# Reading a minibinder's interface with a Rap1a-domain protein

The starting design was a 94-residue minibinder that laid its first two helices against the Rap1a immunity protein domain-containing protein of Bradyrhizobium sediminis. Every structure, gain, loss and tie described here was computed, not measured.

Target: MAKPLRLVLAAMISITFSGSVVRAEKVSEVLARTPKKTADFVAYCTDHFGDCRTIIISVDIEHLAESKPHVCTIRSKNNDVATKSIVGWLAQHKEIHGKPTRAGIGAAIKALWPC

Starting design: DLEKLIRAVKNLGEKITKQRVPIMLSMAEEILEDLQERQENGEEDFSEEIKKAKKLISILKKIYAKLEAAGIDENSGDVSDADYEDIKALIKEL

Structure prediction before any mutation:
């Protein structure tokens, strides 16, 4: 194992910067990892807050896109606080845990920010 | 789809935040890439959709630049009335 070669390989390995953790994945890739059931989503949020926030915001964007006066949306400007509130609500409402994740998020949005 | 995303941007109104805009920008860029690939593969002429997607992306970038220039906290903060009028004008260009 040659140290000079490792320095060259380190520079060559640094080329992986093009595929590295530089920034956010495509939103579609994050959404594809969405746990199917609400209970699994709540657990997922413990270690994957960034994905959790993106998934929650994507549900809210969908509501804004279908917006009619009766469609409930997140009304907090602080998305981290909103995410924590939604996950906390879901954790406390075990009756929703068996529902699809996006439906659970929708229920939490409606409960926290009534139309 | 592109029209739904445009509607979501218009409906943001006073709830524009630095966190929401990057997510919508990423969605718009994915839509543009999909349209361009499908057109290159000969599926259909998407020239009008591609033009709309590029305009949406341009406007979202300008909105984000305004939010950054205003020094808005990523997780909170209201824009000034003057900055908000500038953002509303950008959205009207859609």
């Amino acid at each position: 194992m040659a140290k000079p070669l490792r320095l060259v390989l380190a520079a060559m390995i640094s080329i992986t910067f093009s595929g590295s953790v530089v920034r956010a994945e495509k939103v579609s890739e994050v959404l594809a990892r969405t746990p199917k059931k609400t209970a699994d989503f709540v657990a997922y949020c413990t270690d994957h807050f960034g994905d959790c926030r993106t998934i929650i915001i994507s549900v809210d964007i969908e509501h804004l896109a279908e917006s009619k006066p009766h469609v409930c949306t997140i009304r907090s400007k602080n998305n981290d606080v909103a995410t924590k509130s939604i996950v906390g609500w879901l954790a406390q409402h075990k009756e929703i845990h068996g529902k699809p994740t996006r439906a659970g998020i929708g229920a939490a949005i409606k409960a926290l920010w009534p139309c | 789809d592109l029209e739904k995303l445009i509607r979501a941007v218009k409906n943001l109104g006073e709830k524009i935040t630095k966190q929401r805009v990057p997510i919508m920008l990423s969605m718009a860029e994915e839509i543009l890439e999909d349209l361009q690939e499908r057109q290159e593969n000969g599926e259909e002429d998407f020239s009008e959709e591609i033009k709309k997607a590029k305009k949406l992306i341009s406007i979202l970038k300008k909105i984000y630049a305004k939010l950054e220039a205003a020094g808005i906290d990523e997780n909170s903060g209201d824009v000034s009335d003057a900055d908000y009028e500038d953002i509303k004008a950008l959205i009207k260009e859609l």

Binder helix 1 rested on target Leu64 and Ala65, while helix 2 covered target Ile57 and Ile61. Around this hydrophobic patch, binder Arg20 formed a salt bridge with target Asp60, and binder Gln19 and Glu30 hydrogen-bonded to target Asn79 and Ser28, respectively. This design was the first running best.

## Variant 1: R7K, I23E, E30D, D78E

Together, R7K, I23E, E30D and D78E were strongly disfavored by the calculation, and the binder could not be placed reliably. Previously, its Arg7 had touched target Ala65, Ile23 had covered target Ile57, Glu30 had bonded to target Ser28, and Asp78 had paired with target Lys77. Burying a carboxylate in the hydrophobic patch made I23E a plausible, though unisolated, cause.

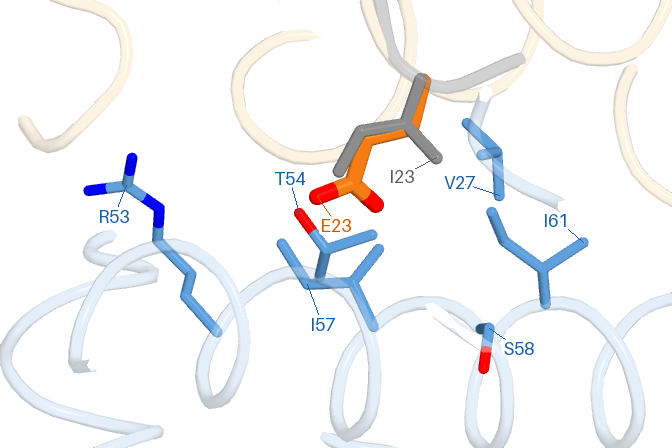
I23E laid onto the earlier pose near target Val27, Ile57 and Ile61, with the old side chain gray, the new orange and target residues blue. Throughout, dashed lines are the polar contacts of just the one model drawn; the description keeps to bonds found in a majority of the models.

## Variant 2: L5A

With L5A, the modelled interface deteriorated. Leu5 in binder helix 1 had only grazed target Ile61, and alanine made no lasting contact. The larger side chain may also have supported the binder's own packing.

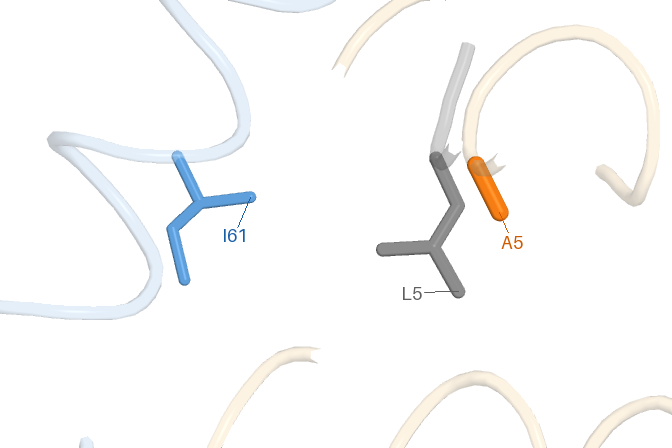
L5A beside target Ile61.

## Variant 3: K15N

K15N was predicted to strengthen binding and entered the running best. In the binder loop after helix 1, Lys15 had brushed target Thr73, Ile74 and Arg75, whereas asparagine settled against Arg75. Removing a positive charge beside an arginine probably eased repulsion.

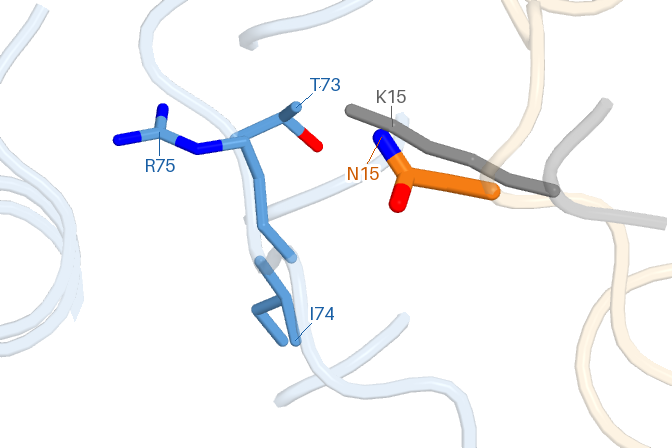
K15N with target Thr73, Ile74 and Arg75.

## Variant 4: M24F, L25A

The helix 2 pair M24F and L25A improved the modelled interface, and both were kept. Binder Phe24 lay against target Ile61 as methionine had, while position 25 stayed out of contact. Binder Ala8, Leu12 and Arg20 gained contacts with target Ile61, Leu64 and Asn79, respectively, although binder Asp78 lost its salt bridge. A broad, rigid ring may have seated the helices better, but neither substitution was tested alone.

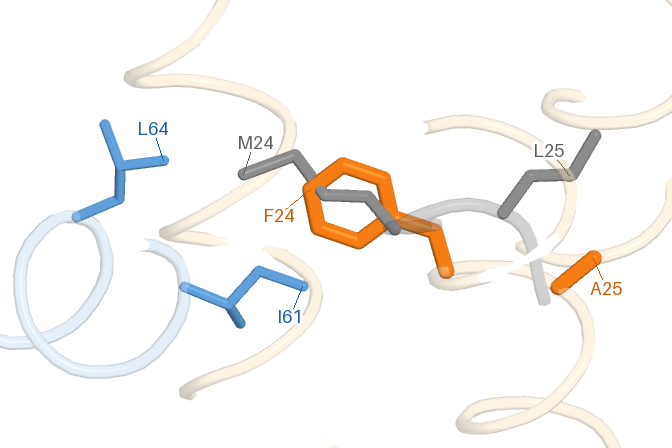
M24F and L25A with target Ile61 and Leu64.

## Variant 5: R20K

R20K was computed to be unfavorable. Lysine preserved helix 2's salt bridge to target Asp60 and its packing against Ile57, but touched target Asn79 without hydrogen-bonding. Binder Ala8 also left target Ile61. Charge alone apparently could not replace arginine's broad, flat end group.

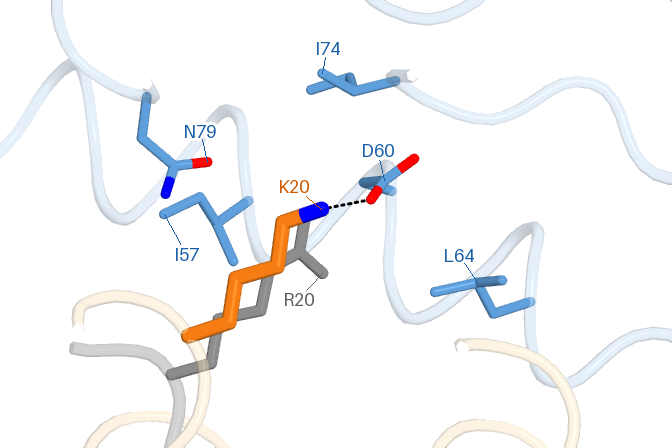
R20K among target Ile57, Asp60 and Asn79.

## Variant 6: K4L, L12A, E14Y, S76P

Combining K4L, L12A, E14Y and S76P was predicted to weaken binding greatly. The binder shifted: Leu4 still touched target Ala65, but Ala12 scarcely reached target Leu64, which leucine had covered. Binder loop positions 14 and 76 lost faint contacts with target Lys77. Reduced hydrophobic cover or a proline-constrained loop could have contributed.

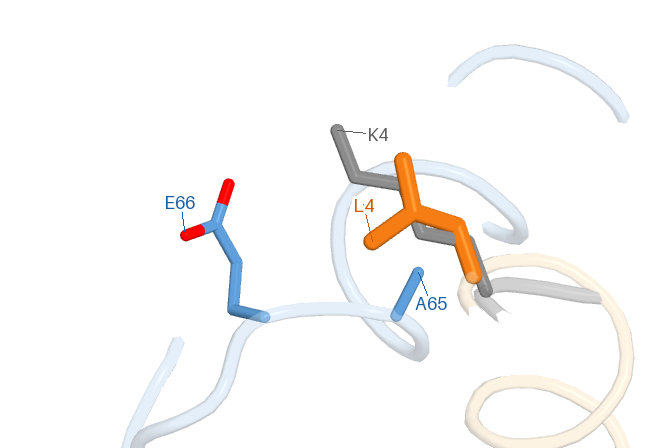
K4L near target Ala65 and Glu66.

## Variant 7: Q19D, E30D, Y64F, N75E

The modelled interface deteriorated sharply under Q19D, E30D, Y64F and N75E. In a shifted pose, binder Asp19 still bonded to target Asn79 but no longer touched Arg53. The binder's shorter Asp30 lost the hydrogen bonds to target Ser28, and its Glu75 let go of target Asn78 and Asp80. Binder position 64, in helix 3, remained marginal. Together, these losses suggested that the polar rim depended on precise reach.

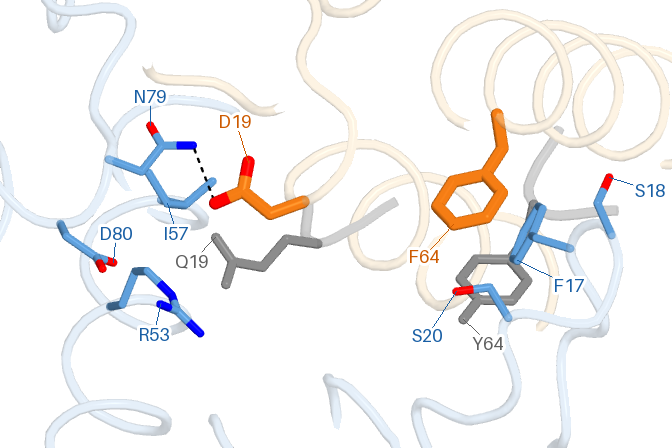
Q19D and Y64F with target Ser18, Ser20, Arg53 and Asn79.

## Variant 8: L12I, Q19N

The calculation strongly disfavored L12I with Q19N. Binder Ile12 still covered target Leu64. In helix 2, Asn19, a methylene shorter than glutamine, touched target Asn79 but lost the hydrogen bond to it and the contact with target Arg53, possibly explaining the decline.

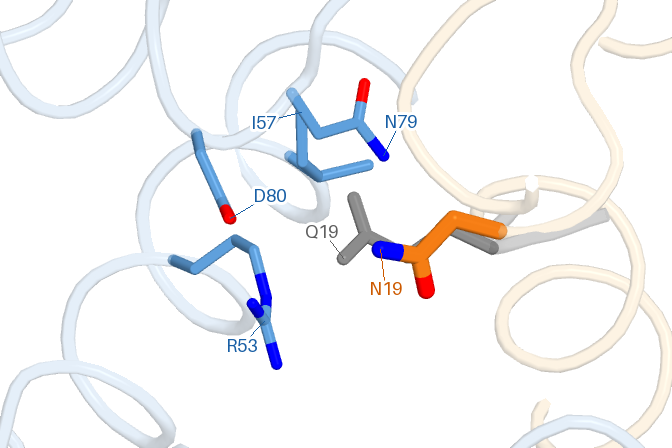
Q19N near target Arg53 and Asn79.

## Variant 9: L12I

Alone, L12I was computed to be about neutral and was not kept. Either isomer gave helix 1 a hydrophobic contact with target Leu64. This implicated Q19N, alone or in combination, in the preceding loss.

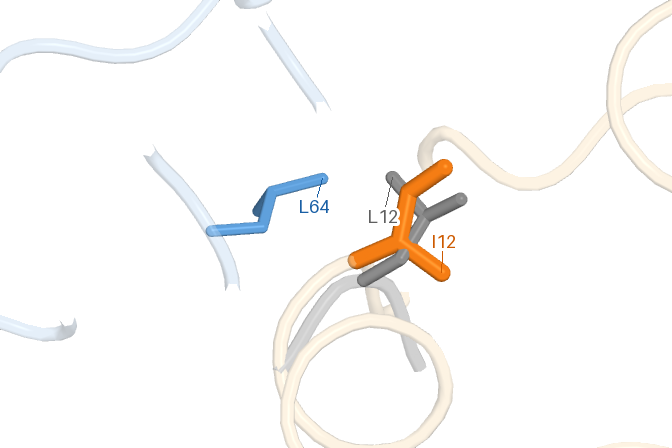
L12I beside target Leu64.

## Variant 10: F24I

F24I was predicted to weaken binding. Isoleucine still met target Ile61, but binder Ser26 lost its hydrogen bond to the backbone of target Val27, and new peripheral contacts did not compensate. A compact, branched side chain seemingly filled this site less well than the ring.

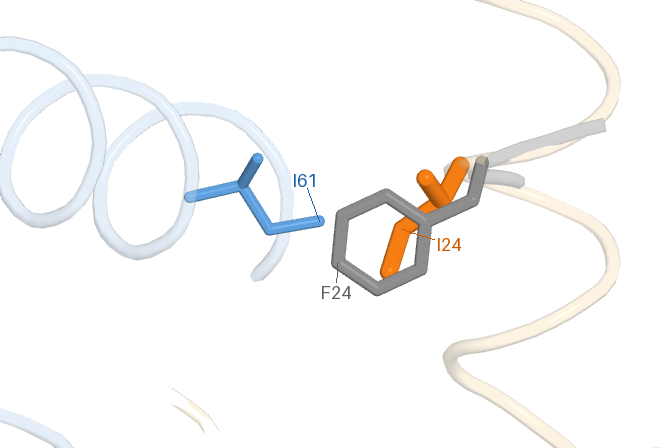
F24I beside target Ile61.

## Variant 11: E49D

E49D left the modelled interface essentially unchanged and was set aside. Neither acid at this helix 3 position held a target contact, so shortening it had little to disturb.

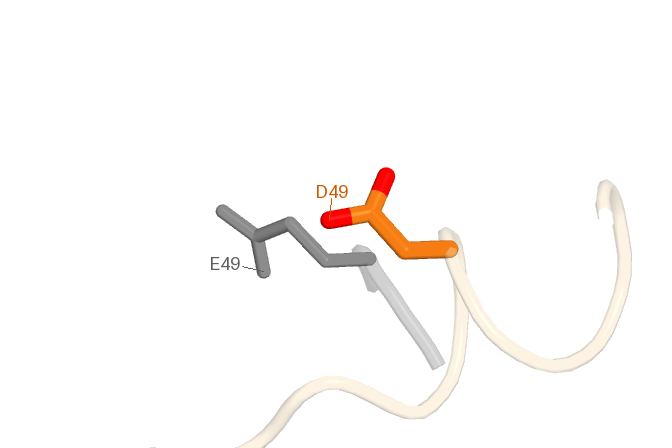
E49D, with no target residue close enough to draw.

## Variant 12: R20Y, E74P

R20Y with E74P was neither favored nor disfavored, and the running best stood. Binder Tyr20 replaced the salt bridge to target Asp60 with a hydrogen bond and lay against target Ile57, Ile61 and Asn79. Binder loop residue Pro74 merely skimmed target Lys77. Extra packing by binder Ile23 may have offset the loss of binder Gln19's hydrogen bond to target Asn79.

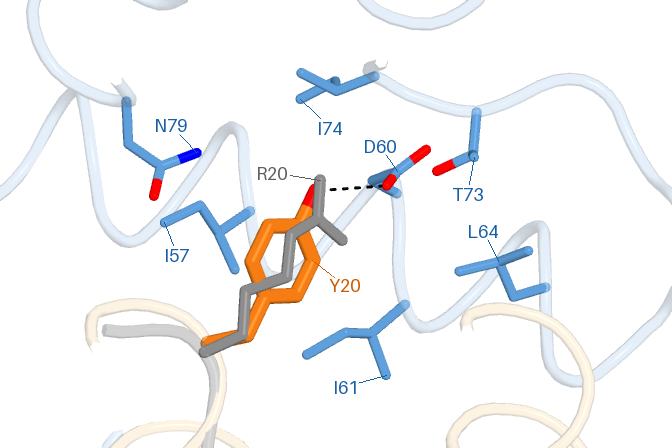
R20Y with target Ile57, Asp60, Ile61 and Asn79.

## Variant 13: R20Y

By itself, R20Y left predicted binding about the same and was not adopted. Tyrosine made the same contacts, and binder Gln19 again lost its hydrogen bond. The salt bridge thus appeared replaceable by a ring that covered the target's isoleucines while offering Asp60 a hydroxyl.

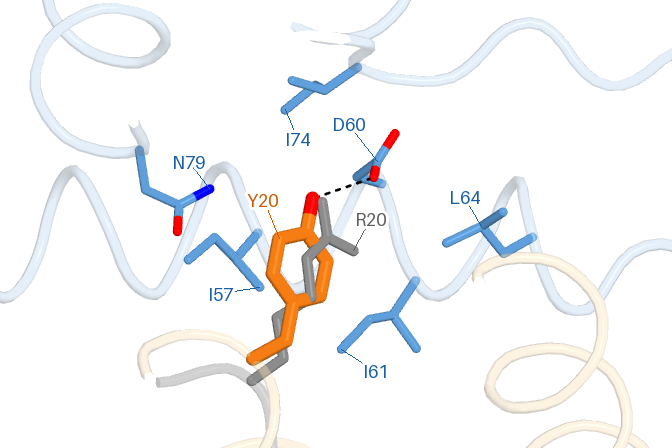
R20Y among target Ile57, Asp60 and Ile61.

## Variant 14: R7L, A8L, N11V, E30S

R7L, A8L, N11V and E30S were computed to be highly unfavorable together, and no dependable pose emerged. Binder Arg7 and Asn11 had hydrogen-bonded to the target backbone at Ala65 and Leu64, which aliphatic side chains cannot do. Binder Ala8 had nestled among target Ile61, Leu64 and Ala65, where leucine may not have fitted, and serine at position 30 may have fallen short of target Ser28. These effects could not be separated.

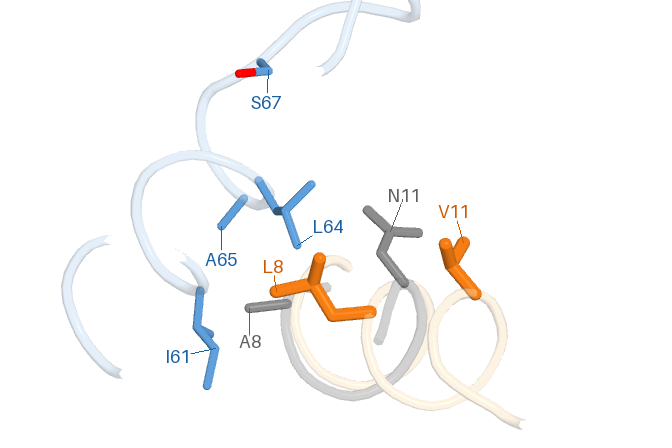
A8L and N11V with target Ile61, Leu64, Ala65 and Ser67.

## Variant 15: E33M

The calculation was indifferent to E33M, which was left behind. In the running best, this helix 2 glutamate had no stable partner, whereas methionine reached target Ile13. Binder Ser26 lost its bond to target Val27, perhaps cancelling the hydrophobic gain.

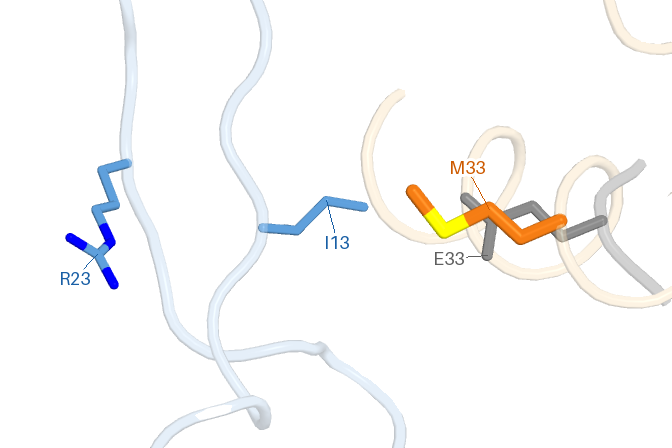
E33M near target Ile13 and Arg23.

## Variant 16: Q19N, R20Y, G77S, V79I

Q19N, R20Y, G77S and V79I together improved the modelled interface and were all kept. Binder Tyr20 again covered the target's isoleucines and bonded to Asp60, while binder Asn19 now held both the contact with target Arg53 and the hydrogen bond to Asn79. In the binder loop, Ser77 made a backbone-to-backbone hydrogen bond with target Lys77 that glycine had lacked, and position 79 remained out of contact. Asparagine may have suited a neighboring tyrosine better than an arginine, but no single substitution could be credited.

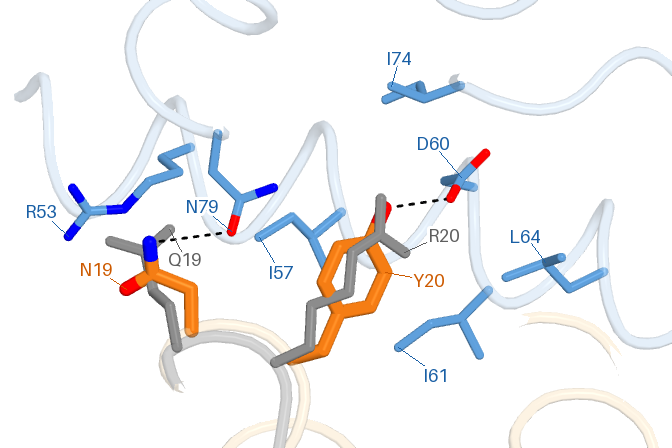
R20Y and Q19N with target Arg53, Ile57, Asp60 and Asn79.

## What the target wants from a binder

Variant 16 was the overall best, carrying K15N, Q19N, R20Y, M24F, L25A, G77S and V79I, and the calculation favored it far above the start.

Final design: DLEKLIRAVKNLGENITKNYVPIFASMAEEILEDLQERQENGEEDFSEEIKKAKKLISILKKIYAKLEAAGIDENSSDISDADYEDIKALIKEL

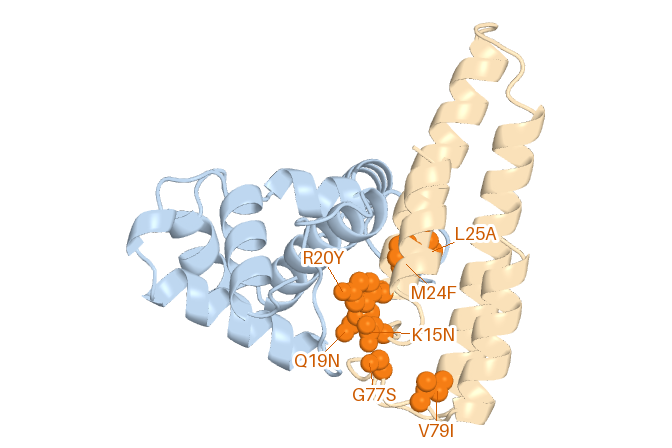
The final complex, with the target pale blue, the binder pale orange and side chains that differ from the start as orange spheres.

The predictions favored hydrophobic cover over target Ile57, Ile61 and Leu64. The binder supplied it through Ile23, Phe24 and Met27, a small Ala8, and leucine or isoleucine at position 12. Position 20 suited a broad side chain able both to pack and to bond with target Asp60: arginine or tyrosine, rather than lysine.

Around that center, they favored hydrogen bonds from binder Arg7 and Asn11 to the target backbone, from Glu30 to target Ser28, and from Asn75 to target Asp80. Binder position 19 bonded to target Asn79 as glutamine beside Arg20, or as asparagine in the final combination. At position 15, neutral asparagine was preferred to lysine.

The predictions argued against trimming binder Leu5 or exchanging the Phe24 ring for isoleucine. Less certainly, because these substitutions came in groups, they also argued against charge at position 23, bulk at position 8, and shortening Glu30.